A binder to this site on bleomycin resistance protein has to fit a largely helical surface of mixed chemistry. Alanine and glycine offer little side chain to grip, while the charged groups and exposed backbone around them are costly to bury without a polar partner.

The target sequence is: MSSTSSAAAIFPGLVPELLVTDLEASLAFWVGLCGFDVLYDRPAERFAYLQLGSAQLMLEQVGVSRNWVTGALEAPLGRGVNFQISVPAIEPVVERLAHAGWPLFMAPETTWYETGPTRSGVSQFLVQDPDGYLLRLTTPHGVRA

The starting antibody Fv is: VH: QVQLQESGPGLVKPSETLSLTCTVSGFSKGYLSYHWVRQAPGKGLEWLGVINMMLNTNYNTPFTSRLTISVDTSKNQFSLKLSSVTAADTAVYYCARLDYQNEMHWGQGTLVTVSS VL: EIVLTQSPDFQSVTPKEKVTITCRASQSVYEELHWYQQKPDQSPKLLIKHASTLISGIPSRFSGSGSGTDFTLTINSLEAEDAATYYCQQSFYYPWTFGQGTKLEIK

Predicted starting complex, target first:
Amino acid sequence: MSSTSSAAAIFPGLVPELLVTDLEASLAFWVGLCGFDVLYDRPAERFAYLQLGSAQLMLEQVGVSRNWVTGALEAPLGRGVNFQISVPAIEPVVERLAHAGWPLFMAPETTWYETGPTRSGVSQFLVQDPDGYLLRLTTPHGVRA
Amino acid sequence: QVQLQESGPGLVKPSETLSLTCTVSGFSKGYLSYHWVRQAPGKGLEWLGVINMMLNTNYNTPFTSRLTISVDTSKNQFSLKLSSVTAADTAVYYCARLDYQNEMHWGQGTLVTVSS
Amino acid sequence: EIVLTQSPDFQSVTPKEKVTITCRASQSVYEELHWYQQKPDQSPKLLIKHASTLISGIPSRFSGSGSGTDFTLTINSLEAEDAATYYCQQSFYYPWTFGQGTKLEIK
Repeated sequence: MSSTSSAAAIFPGLVPELLVTDLEASLAFWVGLCGFDVLYDRPAERFAYLQLGSAQLMLEQVGVSRNWVTGALEAPLGRGVNFQISVPAIEPVVERLAHAGWPLFMAPETTWYETGPTRSGVSQFLVQDPDGYLLRLTTPHGVRA
Repeated sequence: QVQLQESGPGLVKPSETLSLTCTVSGFSKGYLSYHWVRQAPGKGLEWLGVINMMLNTNYNTPFTSRLTISVDTSKNQFSLKLSSVTAADTAVYYCARLDYQNEMHWGQGTLVTVSS
Repeated sequence: EIVLTQSPDFQSVTPKEKVTITCRASQSVYEELHWYQQKPDQSPKLLIKHASTLISGIPSRFSGSGSGTDFTLTINSLEAEDAATYYCQQSFYYPWTFGQGTKLEIK
């Protein structure tokens, strides 16, 4: 999404809020390495609202503001959940992660599958953020004959 | 606003080690990496190397045997050491900080002259 | 190592005219291409990141476009303060590399 300033905020029906142990580390990962933008933040509450295309999520540091904790928080956080997030191309993200020495959960792959008379392709990889939240970053390649 | 300031000797003798420190100050959100870049008089910009937030380094090929970049987080400083200098190493040296928004912020630069 | 070739090396331009500077990479750098302005005796100043994203505080007369190997910096309606040397820089491959620079002078 190349809208910069005057675009109205998209109102998604689901916006996850991730509790994090160190907001600065999380921002380095989600913004710096993965390419999210900070739509807005509340620094005193150690909170940030992030956007990448149509994907939106919130980061909030544990122990500073009101946290809705459902049980003991033990790493890796987000067990049983993954976030599938579309990116324009996975290669720049993979390269920034490699430059940072950041391990992947699953190496990049490209899969083509039949969708009737044509084939659809997707490239993807999996990576965990500093707290262990699992991302599935994808780039669709459209259809081929 | 983050500010960077290079410091160190402006004159270094041939065969000795050029040593510079960059002090980072001001409001500081998370960063991705610290860089050194130089510019010989009247020439273009030359990337020397990087130390990232995970403390891994990468150096430009001509410098791999002579260059060391390090960080002192307790002092908010990072440094460059370039050993065995010659007149070809005379340049303005810039430190730079890549923030988590992928925006590069530069020091003002410091001229280092290699001369006997 | 990725070679970035800028064109032209030098241009003398009249105020209010449109200036176009190109940068060609020796292989694809995706959109990991950035533009800097450097005035005499000053440090480089980031104008555009990721091929086309204008940095906050940079006048809207500056724009960038391109991806892969071919990139363009455009200055619409040049102003006297735009006299400077302009560099492209890629961040996809180590070592990071700069173009050779394009010097703009105001006629």

Heavy and light chain residues carry the prefixes H: and L:, target residues carry none, and numbering runs sequentially along each chain. All structures and outcomes here are computed by a predictive model rather than measured, so real binding may differ. Each candidate is made from the current lead, initially the starting design, and compared with it.

The first candidate carries L:Y30V in CDR-L1, where the tyrosine rests against Glu91 and Pro92. The calculation strongly disfavors it. No reliable binding arrangement emerges, perhaps because a short, branched valine cannot cover the surface that the tyrosine reaches.

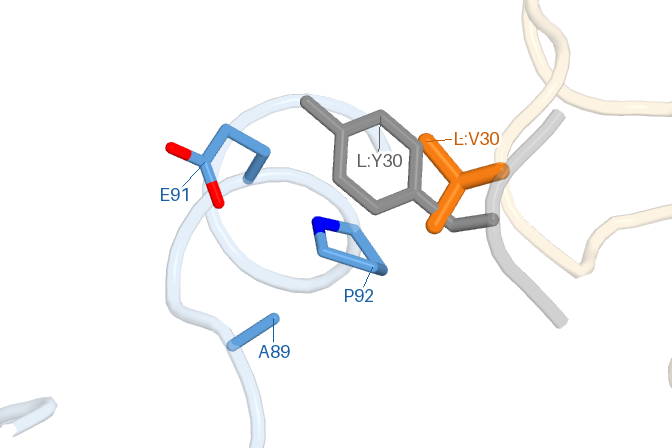
L:Y30V beside Ala89, Glu91 and Pro92, with the old side chain in gray, the new one in orange and target residues in blue. Only one of the repeated predictions is pictured each time, with dashes for its possible hydrogen bonds; only those that persist from model to model count as bonds in the text.

In CDR-H1, H:K29N removes the charge of a lysine that only grazes Glu24. Predicted binding is essentially unchanged, and the mutation is not kept. Asparagine makes the same marginal contact, suggesting that the charge contributes little in this design.

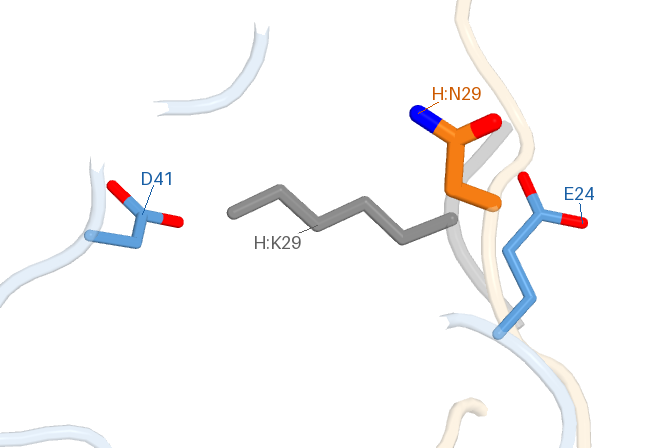
H:K29N with Glu24 and Asp41 of the target.

Farther along that loop, H:L32Q replaces a leucine lying over Ala28 and Gly32. This mutation is predicted to diminish binding greatly, and the model cannot place the antibody with confidence. Those small target residues probably form a shallow, nonpolar seat that suits leucine but gives a glutamine amide little compensation for losing water.

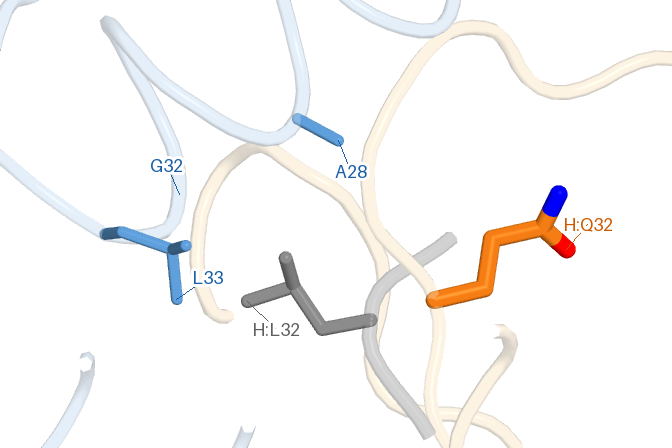
H:L32Q laid onto the earlier design's pose, near Ala28, Gly32 and Leu33.

The mutation L:Y30R puts a long, positive side chain where the tyrosine meets Glu91 and Pro92. It is heavily disfavored by the calculation, which leaves the docking uncertain. Although arginine could in principle pair with the glutamate, charge appears to be no substitute for the tyrosine's fit.

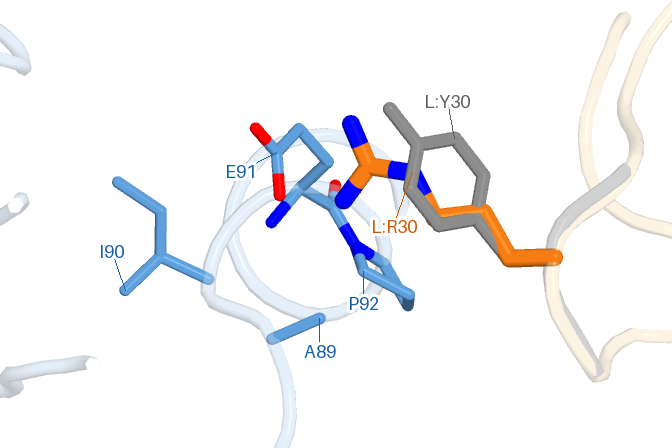
L:Y30R laid onto the earlier design's pose, near Ala89, Ile90, Glu91 and Pro92.

In CDR-H3, H:Y100R exchanges a tyrosine that contacts Leu27, Ala28 and Val31 and shares a backbone-to-backbone hydrogen bond with Gly32. A large loss of binding is predicted, with no dependable structure for the complex. Arginine has the same backbone atoms, so the likelier problem is a flexible, charged side chain on a hydrophobic patch.

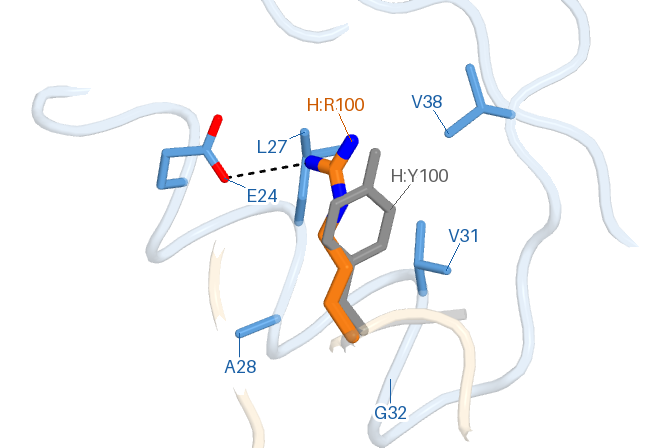
H:Y100R among target residues including Leu27, Ala28, Val31 and Gly32.

With H:N56Q, an amide side chain in CDR-H2 that brushes Ala100 and Gly101 grows by a methylene group. The calculation favors this candidate, and it becomes the current lead. Glutamine touches the same residues just as lightly, while H:Met53 loses its contact with Ala28, so the contacts do not explain the gain.

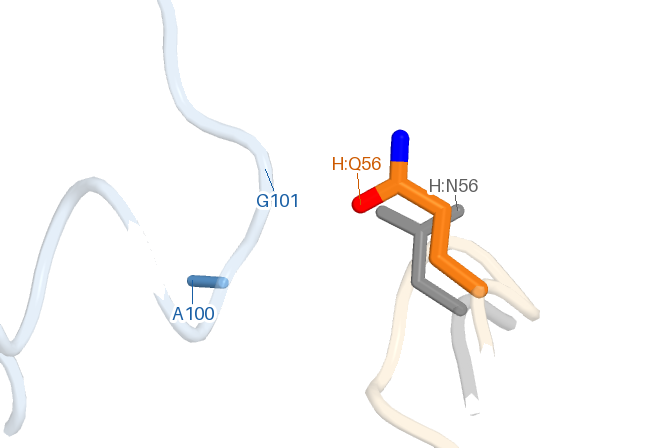
H:N56Q next to Ala100 and Gly101.

Nearby, H:N52M replaces an asparagine that hydrogen bonds to the backbone of His99 and sits against Ala100. Predicted binding is sharply diminished, and the antibody's position becomes unclear. Methionine is longer and its side chain cannot donate a hydrogen bond, which probably leaves the target backbone without its partner.

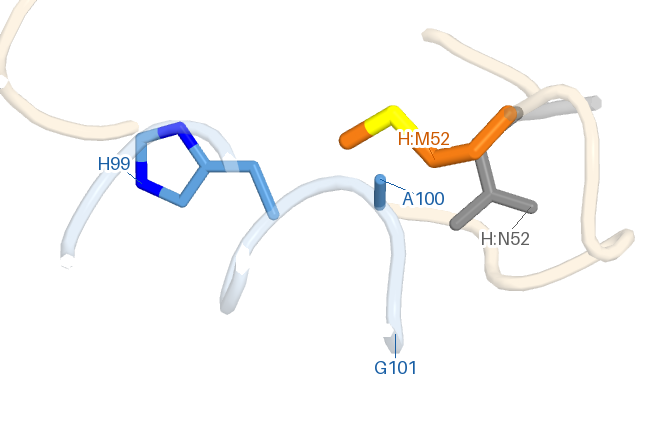
H:N52M with His99, Ala100 and Gly101.

The candidate H:N52F puts an aromatic ring in place of that same link to His99 and Ala100. The calculation disfavors it by a wide margin and yields no trustworthy complex. Phenylalanine also lacks the amide, and extra hydrophobic surface does not seem to make up for it.

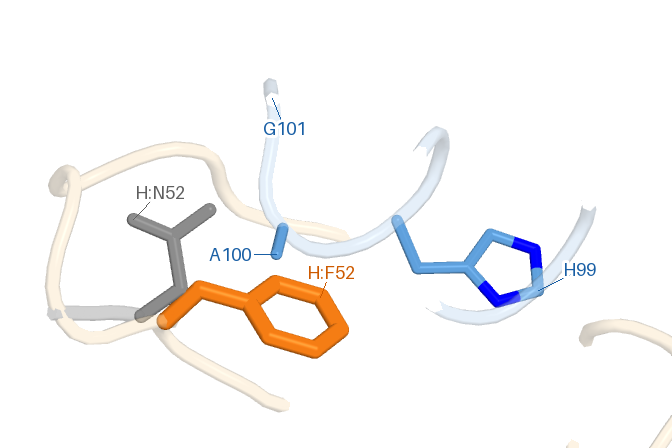
H:N52F with His99, Ala100 and Gly101.

In CDR-L3, L:S91A removes the hydroxyl from a serine that scarcely reaches His99. The mutation is predicted to diminish binding severely, and no binding geometry is well supported. So faint a contact cannot account for this; the hydroxyl may instead help organize the antibody's own loops.

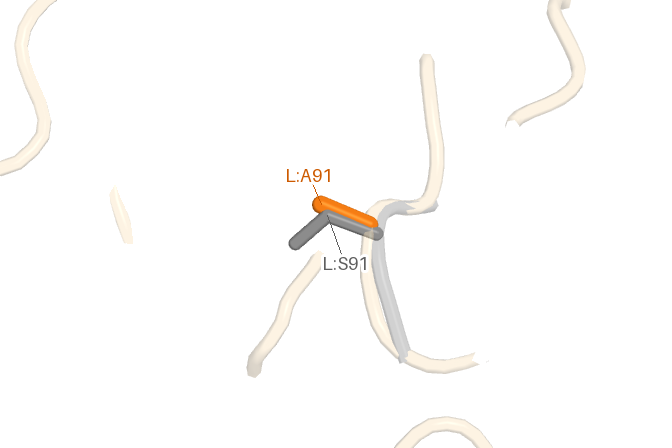
L:S91A, with no target residue close enough to be drawn.

Another hydroxyl is removed by L:Y30F, from a tyrosine that in the current lead touches Ala89 as well as Glu91 and Pro92. This candidate is strongly disfavored. Phenylalanine keeps Glu91 and Pro92 but loses Ala89, while H:Gln56 gains a hydrogen bond to the backbone of Gly101. Together with valine and arginine, the result suggests that the whole tyrosine matters, including the reach or polarity of its hydroxyl.

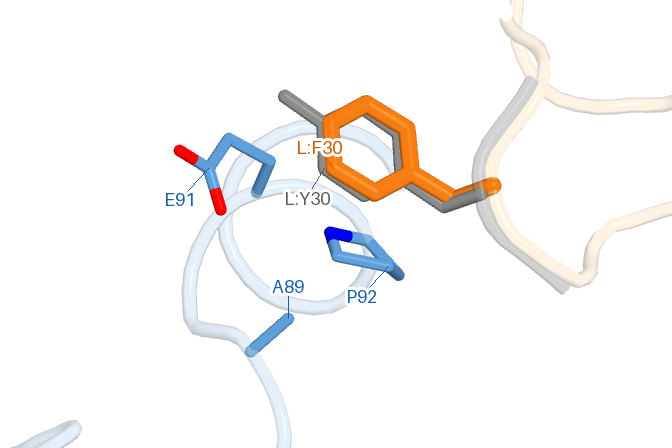
L:Y30F beside Ala89, Glu91 and Pro92.

The mutation H:K29N is now made in the lead containing H:N56Q, where the lysine still just skims Glu24. Here the calculation predicts greatly diminished binding. Asparagine skims Glu24 too, so the contacts offer no explanation. The contrast with the earlier neutral result may reflect the changed background or variability in the prediction.

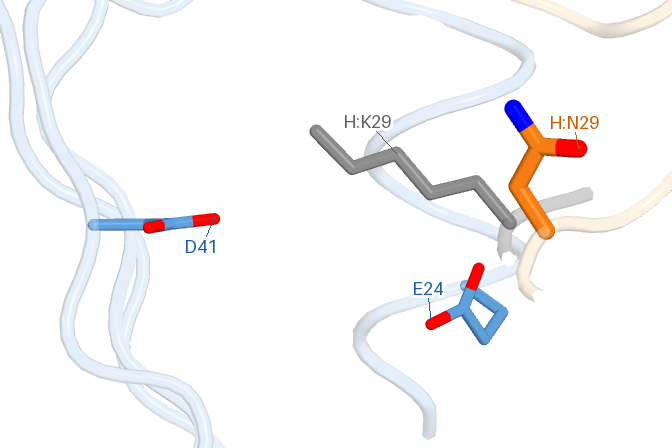
H:K29N shown with Glu24 and Asp41.

In CDR-H2, H:M54R replaces a methionine that leans on Trp102. It is predicted to boost binding and joins H:N56Q in the current lead. Arginine preserves the contact with Trp102. A plausible advantage is that its flat, positive guanidinium group suits the electron-rich indole ring while also tolerating exposure to water.

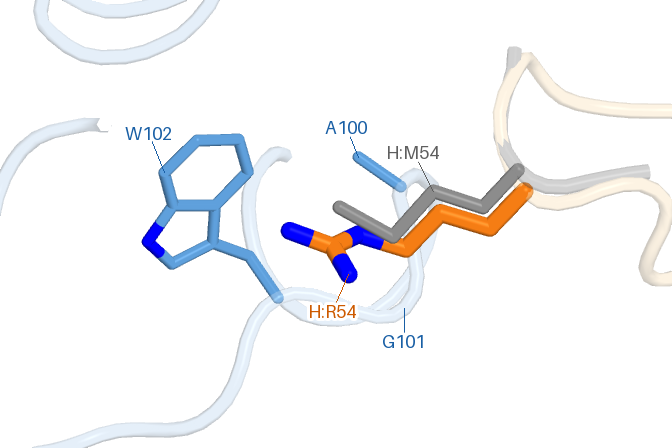
H:M54R near Ala100, Gly101 and Trp102.

The candidate L:S91N substitutes a larger polar residue for the serine at the fringe of His99. It is disfavored by the calculation. The contact with His99 stays marginal and does not explain the loss. Since alanine costs more against its own lead, this position may need both polarity and small size.

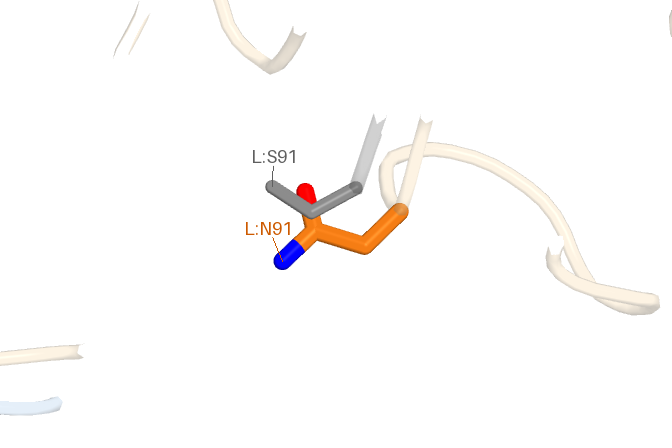
L:S91N, with no target residue near enough to appear.

Also in CDR-L3, L:Y93K replaces a tyrosine lying against Glu95. The calculation favors the lysine, which is carried into the current lead. It retains the packing and adds a salt bridge to Glu95, so complementary charge is the likely source of the gain.

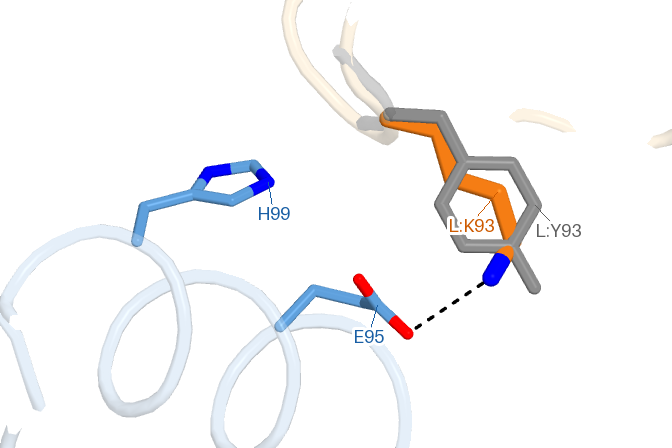
L:Y93K beside Glu95 and His99.

With H:N52I, a branched hydrocarbon takes the place of the amide that bonds to the His99 backbone and contacts Ala100. The predicted loss of binding is large. Isoleucine keeps the Ala100 contact but loses the hydrogen bond. Elsewhere, H:Met53 regains Ala28, and H:Gln56 settles against Ala100 and bonds to its backbone. However, H:Tyr100 loses Ala28, and both it and H:Asn102 lose their hydrogen bonds to Gly32. As with methionine and phenylalanine, the missing amide is the probable cause, and its absence here appears to shift the wider interface.

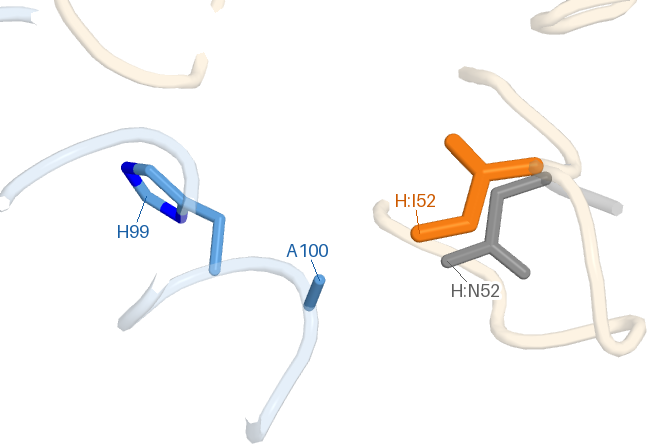
H:N52I near His99 and Ala100, with the old binder laid onto the new pose.

The best design of the series combines H:N56Q, H:M54R and L:Y93K. The calculation favors it greatly over the starting design and models its interface with confidence.

Its sequence is: VH: QVQLQESGPGLVKPSETLSLTCTVSGFSKGYLSYHWVRQAPGKGLEWLGVINMRLQTNYNTPFTSRLTISVDTSKNQFSLKLSSVTAADTAVYYCARLDYQNEMHWGQGTLVTVSS VL: EIVLTQSPDFQSVTPKEKVTITCRASQSVYEELHWYQQKPDQSPKLLIKHASTLISGIPSRFSGSGSGTDFTLTINSLEAEDAATYYCQQSFKYPWTFGQGTKLEIK

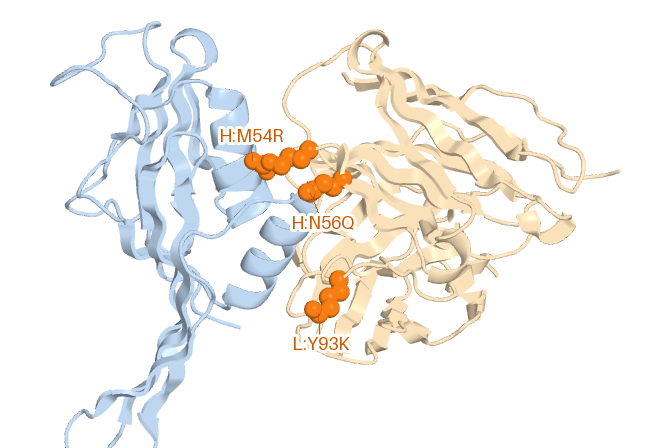
The final complex, with the target in pale blue, the binder in pale orange and side chains that differ from the start as orange spheres.

For this target, the predictions favor hydrophobic and aromatic side chains over the nonpolar parts of the helices. H:Leu32 covers Ala28 and Gly32, H:Tyr100 covers Leu27, Ala28 and Val31, and L:Tyr30 spans Ala89, Glu91 and Pro92. They also favor a compact amide, H:Asn52, that can hydrogen bond to the backbone of His99. The modelled interface draws further support from positions not varied here: H:Asn102 bonds to the backbone of Gly32, L:Glu32 pairs with Arg96, L:Phe92 lies along Glu91, Pro92 and Glu95, and L:Tyr94 meets His99.

Positive charge is favored at particular places, with H:Arg54 against Gly101 and Trp102 and L:Lys93 paired with Glu95. H:Gln56 is preferred to asparagine, and L:Ser91 and H:Lys29 are best retained, although their slight contacts do not show why. The predictions argue against polar or charged replacements for H:Leu32 and H:Tyr100, against hydrophobic replacements for H:Asn52, and against exchanging L:Tyr30 even for a residue as similar as phenylalanine.